The target was the DUF2529 domain-containing protein from Geomicrobium.

Target sequence: MMKMYTTQLQRVFTLIQNQEEQIEESSRMLAAALVGEGTIYLCASARFQSLAQALTENPDTLDKTVYLPLDDALKVVTPADRLVYITEESDNENDNQRLQQILSAETPVVFLGSAAPDLQQVEGMEEPFYVETSSKGLVPNLDGSRSGYPGEIAIVYAYQMLMFHIKELLD

Starting minibinder: MKIDKDLTEEEREQYEMLEEIVKRLIESLKNKPDLSKEEREKILDSHLEFLEDLAEMFESQGDKKLYDIVLEFMEELKKESK

The two are predicted to dock like this:
């Protein structure tokens, strides 16, 4: 089981890493806050709030990066700021409502997670940047159920790819 | 089932993992004769999806030996659904 999980997790990492265009575009968008006087706000759905807070403590997290609850971040964002929204619940009614709030704020956002943003709504809005992770269990159990949901691990990996790429851009 | 003496140590470790997974599943299914056809197919499909993901990874990496090995194990599992 551990070997199956590890092998599949390497696949998940490769799938994230291979999103080269999305990682580059998201990194450039976030870097604009760092070269300006803006702040990068890390926000998350309920499941990932503690993870987003912990990511601000990562040694590779760049200056001007802070955690805020989404509602608080939306009250303070300026055109110089950037948002990172961590979620796997985009199909949930509450997540769809949050997506509409984020898109309506007109602040550039990167979505990190296993769910694509629902873009069927606001015309004229810029398409959000999205780095997709995996939401499915990676290991089949003998009864057909799944184990080894990589969610948090995959998000930390994707976040790290963004931090490394931003550093390369600012180098 | 099939041993290829040309495998590297890493390739052999992956082969042995795949062999163990498939062997354990087939043994488990033999020990549960009261499963419905639908329950049996669900279990097999879950494991086939796992193997398909590995096959896609090995193919994208150009690892033709492991790709072919995964396909052989997938065929072995498909025989169990018939």
């Amino acid at each position: 089981m551990m070997k199956m999980y590890t092998t599949q997790l390497q696949r998940v990492f490769t799938l994230i890493q291979n999103q080269e265009e999305q990682i580059e575009e998201s990194s450039r968008m976030l870097a604009a806050a760092l070269v300006g006087e803006g702040t990068i706000y890390l926000c998350a759905s309920a499941r990932f709030q503690s993870l987003a807070q912990a990511l601000t403590e990562n040694p590779d997290t760049l200056d001007k990066t802070v955690y805020l609850p989404l509602d608080d971040a939306l009250k303070v964002v300026t055109p110089a700021d950037r948002l990172v929204y961590i979620t796997e619940e985009s199909d949930n009614e509450n997540d769809n409502q949050r997506l509409q709030q984020i898109l309506s704020a007109e602040t550039p956002v990167v979505f990190l997670g296993s769910a694509a943003p629902d873009l069927q709504q606001v015309e004229g809005m810029e398409e959000p940047f999205y780095v997709e992770t995996s939401s499915k269990g990676l290991v089949p159990n003998l009864d057909g159920s799944r184990s080894g949901y990589p969610g948090e691990i995959a998000i930390v990996y994707a976040y790290q790819m963004l931090m490394f790429h931003i550093k390369e851009l600012l180098d | 089932m099939k041993i290829d003496k040309d495998l590297t140590e890493e390739e052999r470790e992956q082969y042995e993992m795949l062999e163990e997974i498939v062997k354990r599943l087939i043994e488990s299914l033999k020990n549960k004769p009261d499963l419905s056809k639908e329950e049996r197919e669900k279990i097999l499909d879950s494991h086939l999806e796992f193997l398909e993901d590995l096959a896609e990874m090995f193919e994208s990496q150009g690892d033709k030996k492991l790709y072919d090995i995964v396909l052989e194990f997938m065929e072995e599992l498909k025989k169990e659904s018939k």

All structures and binding effects described here were predicted by computation, and none was measured.

## Mutant 1: positions 47 and 53

H47->N + D53->E was expected to be a weaker binder than the starting design, the first incumbent. In the binder's second helix, N47 gave up the histidine's packing on target P140, while the longer E53 traded a salt bridge with target R11 for one with R146. The pose also shifted, and neither change could be blamed alone.

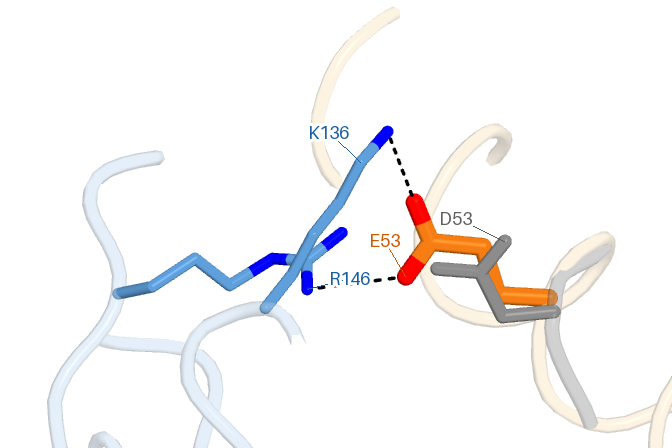
D53->E near target K136 and R146, with the old binder laid onto the new pose, the old side chain gray, the new one orange and target residues blue. Only one of the repeated predictions is pictured each time, with dashes for its possible hydrogen bonds; the description keeps to bonds found in a majority of the models.

## Mutant 2: positions 13 and 21

E13->L + I21->L, in the first helix, was expected to bind about as well as the incumbent, which stayed. Leucine, similar in size to isoleucine, preserved the packing on target M4, and L13 only grazed target K3.

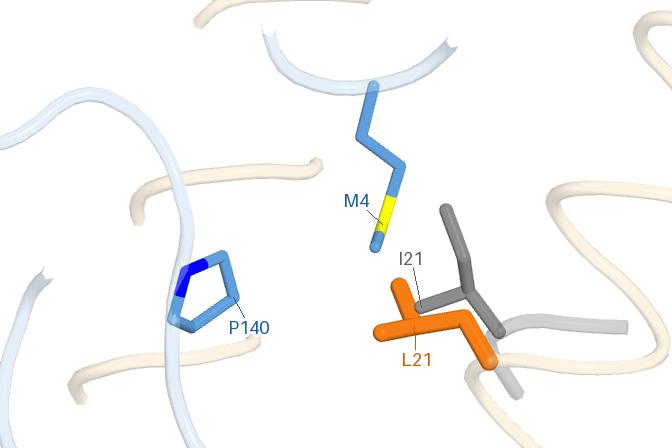
I21->L beside target M4 and P140.

## Mutant 3: positions 49, 50 and 53

With E49->R + F50->M + D53->P, a far weaker binder was expected, and no reliable pose emerged. The original acids had paired with target R11, K136 and R146, while F50 had rested against target M4, Q8 and P140. Charge reversal, loss of the ring and a proline within the helix could each have contributed.

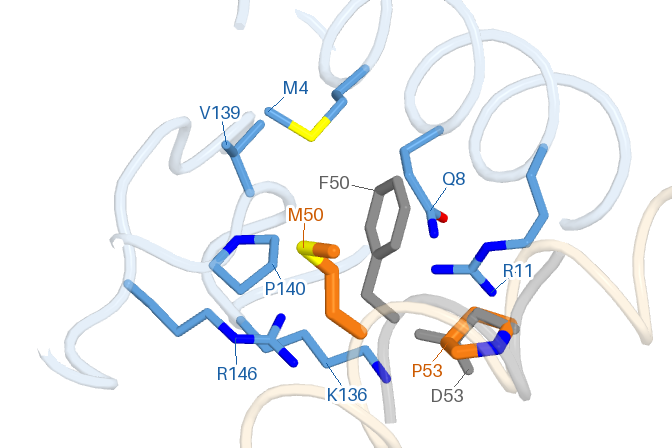
F50->M + D53->P, laid onto the earlier design's pose, near target M4, Q8, R11 and P140.

## Mutant 4: positions 24 and 53

R24->H + D53->G was expected to be a weaker binder. H24 gained packing on target L142, but G53 lost the salt bridges to target R11 and K136. Glycine, which has no side chain and tends to loosen helices, was the likelier liability.

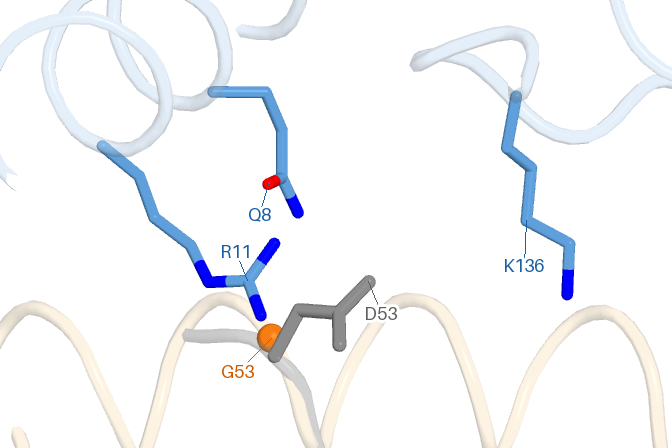
D53->G near target Q8, R11 and K136.

## Mutant 5: positions 17, 21 and 53

M17->Q + I21->F + D53->N was expected to be a stronger binder and became the incumbent. Unlike methionine, Q17 hydrogen-bonded to the backbone of target M1 and K3. The larger F21 reached beyond target M4 to M1 and P140. N53 still lay against target R11 but lost both salt bridges, suggesting that the gain came from the first helix.

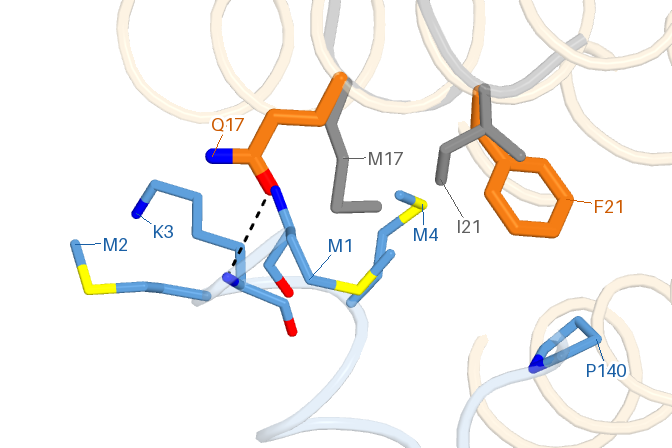
M17->Q + I21->F near target M1, K3, M4 and P140, with the old binder laid onto the new pose.

## Mutant 6: positions 46, 57 and 58

A stronger binder was expected from S46->V + M57->Q + F58->Y, which replaced the incumbent. V46 exchanged serine's hydrogen bond to target R146 for packing on R146 and P140. Q57 retained methionine's contacts with target T7, Q10 and R11, and its amide added a hydrogen bond to target T14. Y58 settled against T7, which phenylalanine had scarcely reached. Their individual contributions were not separated.

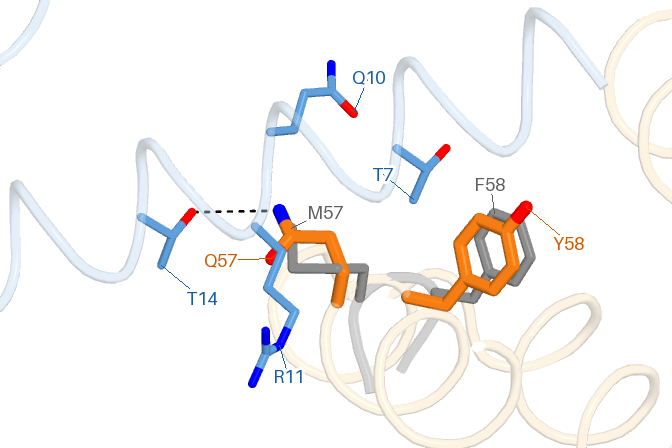
M57->Q + F58->Y near target T7, Q10, R11 and T14.

## Mutant 7: positions 13, 21 and 56

E13->K + F21->Y + E56->D yielded what was expected to be a weaker binder. The charge reversal removed a salt bridge to target K3, and the shorter D56 lost one to target R11. Y21 kept phenylalanine's contacts, although its hydroxyl may have suited those nonpolar neighbours poorly.

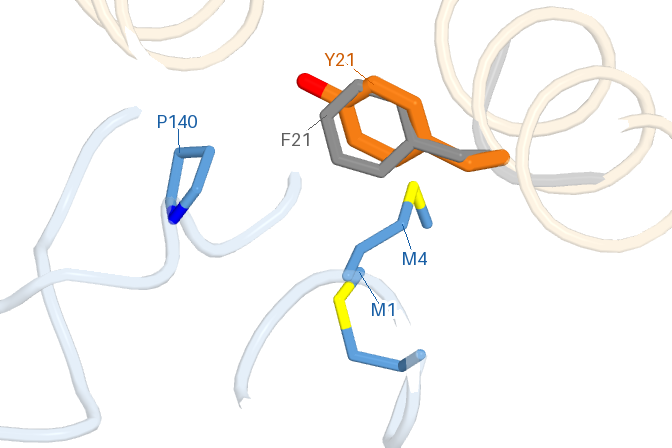
F21->Y beside target M1, M4 and P140.

## Mutant 8: positions 57 and 58

Q57->S + Y58->Q was also expected to be a weaker binder. Both replacements largely withdrew from target T7, and serine lost the hydrogen bond to target T14. Smaller side chains apparently could not span the gap to the target helix.

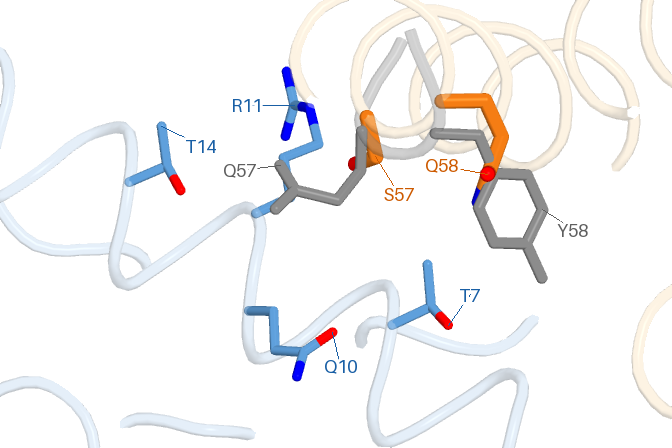
Q57->S + Y58->Q near target T7, Q10, R11 and T14.

## Mutant 9: positions 14, 47 and 56

Q14->R + H47->Y + E56->K left expected binding about level, and the incumbent stood. R14 added a hydrogen bond to target T7, and Y47 one to the backbone of target L142. These gains may have offset K56, which replaced a salt bridge with a like charge beside target R11.

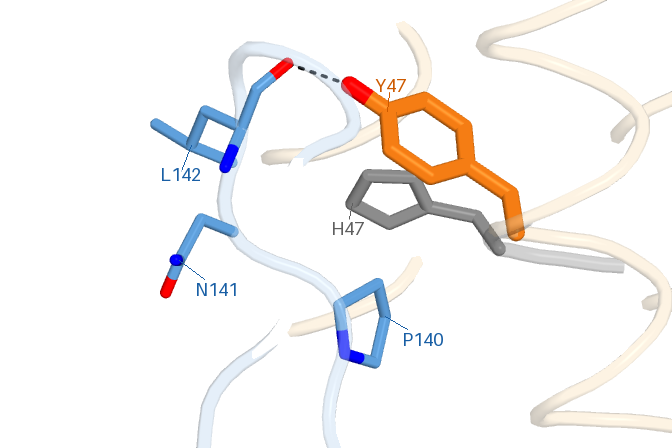
H47->Y beside target P140, N141 and L142.

## Mutant 10: positions 14 and 17

Q14->H + Q17->E was expected to be a stronger binder and was carried forward. H14 lay against target K3, as glutamine had. E17 extended the backbone hydrogen bonding from target M1 and K3 to M2 and M4, plausibly because a carboxylate suits the exposed NH groups at the start of a helix.

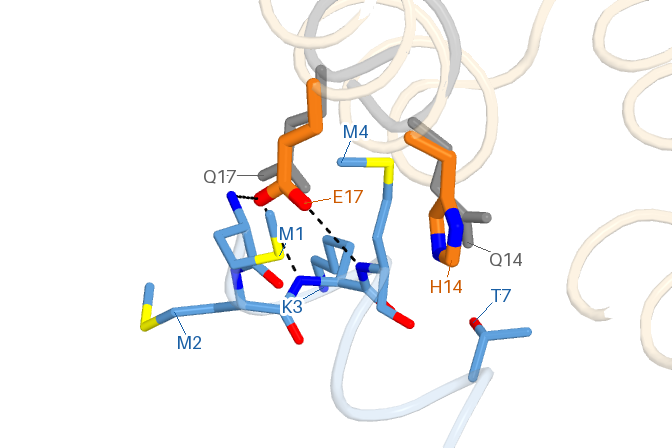
Q14->H + Q17->E near target M1 to M4 and T7.

## Mutant 11: positions 17, 18 and 32

For E17->Q + L18->M + K32->R, expected binding was essentially unchanged, and the incumbent remained. Q17 kept its backbone bonds to target M1, M2 and K3, losing that to M4. M18 covered target M4 as leucine had, and the loop residue R32 made no lasting contact. Hydrogen bonding at position 17 thus seemed more important than charge.

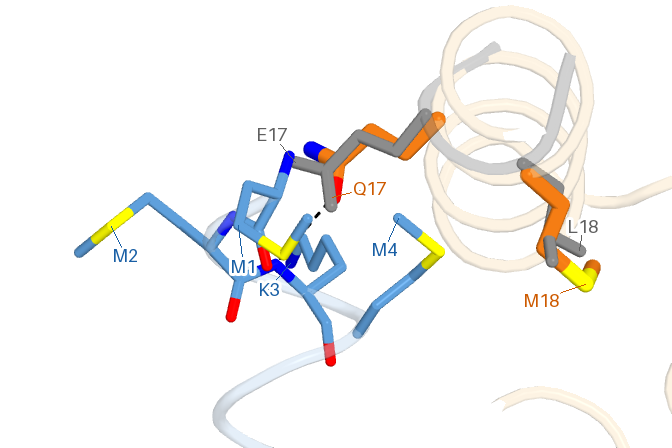
E17->Q + L18->M beside target M1 to M4.

## Mutant 12: positions 15 and 60

Y15->M + S60->Y was expected to be a weaker binder. Neither original residue had steadily touched the target, and Y60 gained packing on target T14. Elsewhere, binder E10 lost its salt bridge to target K3, but the contacts at the changed positions did not explain the result.

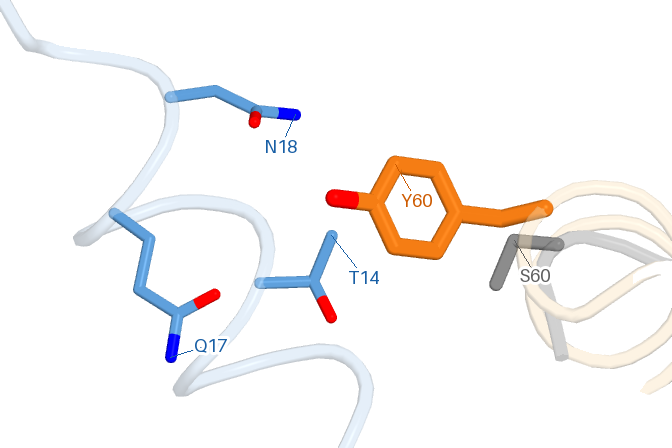
S60->Y near target T14, Q17 and N18.

## Mutant 13: positions 17, 50 and 58

From E17->I + F50->I + Y58->F, a weaker binder was expected. The nonpolar I17 lost the hydrogen bonds to the target's N-terminal backbone. I50 still touched target Q8 and P140 but, lacking the broad ring, no longer reached M4, L138 or V139. F58 kept its contact with target T7, making the other changes likelier causes.

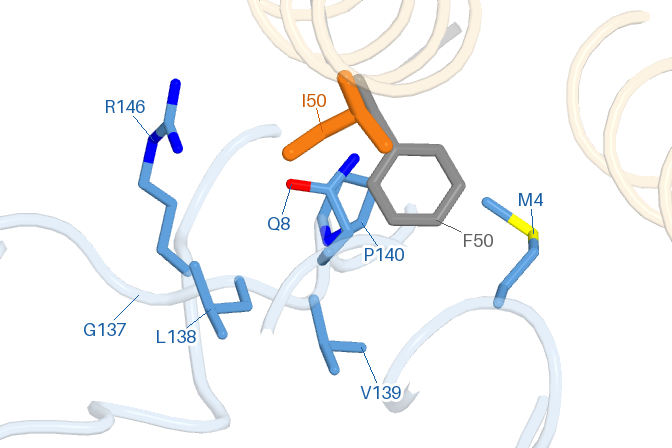
F50->I among target M4, Q8, L138, V139 and P140.

## Mutant 14: positions 17, 21 and 56

E17->V + F21->Y + E56->W was expected to be a weaker binder than the incumbent. Valine lost the backbone hydrogen bonds and kept only packing on target M4, while Y21 lost target M1. W56 spread over target R11, T14 and L15 in place of a salt bridge, which apparently did not compensate.

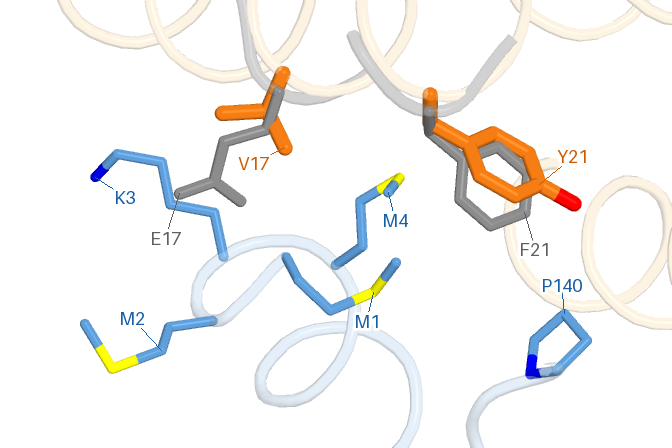
E17->V + F21->Y near target M1 to M4 and P140.

## Mutant 15: positions 18, 25 and 43

L18->M + L25->Q + I43->V was expected to be neither a stronger nor a weaker binder, and was not retained. M18 again preserved packing on target M4. The polar Q25 largely let go of target L142, while V43 added target G144 to the existing contact with D143. This edge of the interface appeared tolerant.

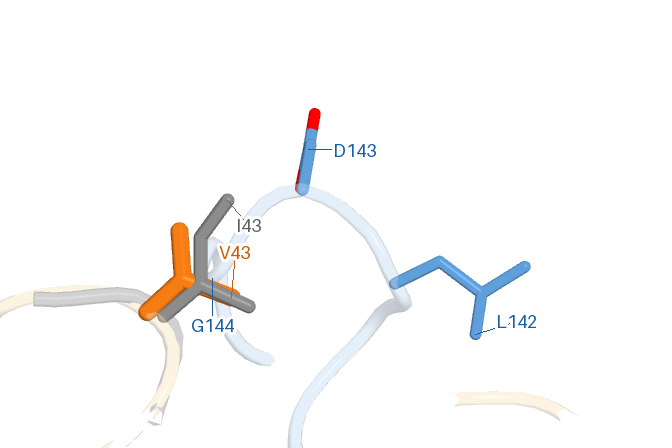
I43->V beside target L142, D143 and G144.

## Mutant 16: positions 21, 31 and 53

With F21->Y + N31->A + N53->G, the design was expected to be a weaker binder. Y21 kept target M4 but lost M1 and P140, and G53 gave up asparagine's hydrogen bond and packing with target R11. Position 31 made no steady contact in either form. Y21 and G53 each appeared only in mutants predicted to be weaker, though never as the sole change.

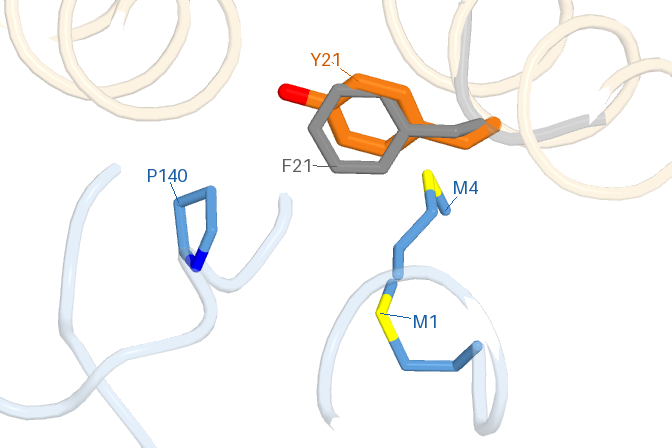
F21->Y near target M1, M4 and P140.

## The final design and the target's preferences

The best design was mutant 10, expected to be a far stronger binder than the start, with a confidently predicted interface. Relative to the start, it carried Q14->H + M17->E + I21->F + S46->V + D53->N + M57->Q + F58->Y.

Final sequence: MKIDKDLTEEEREHYEELEEFVKRLIESLKNKPDLSKEEREKILDVHLEFLENLAEQYESQGDKKLYDIVLEFMEELKKESK

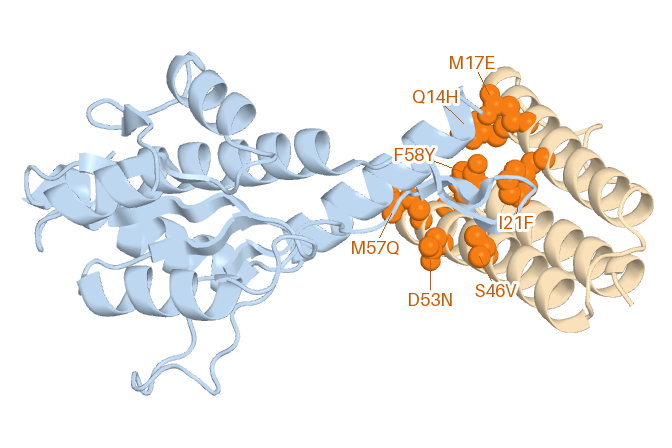
The whole final complex, with the target pale blue, the binder pale orange and side chains that differ from the start as orange spheres.

Since changes always came in groups, preferences at single positions remained inferences. The predictions favored phenylalanine at binder positions 21 and 50, covering the nonpolar surface around target M4 and P140, with V46 alongside. At position 17 they favored glutamate or glutamine, bonded to the target's N-terminal backbone. Along the target helix bearing T7 and R11, they favored asparagine at binder position 53, the long polar glutamine at 57 and an aromatic ring at 58.

Binder acids at 10 and 13 faced target K3, E49 faced target K136 and R146, and E56 faced target R11, although that last pairing could be lost in a mutant with unchanged expected binding. Binder positions 18, 25, 32 and 43 tolerated the replacements tried. The predictions argued against branched nonpolar residues at 17, tyrosine at 21, loss of the ring at 50, glycine or proline at 53, and smaller side chains at 57 and 58.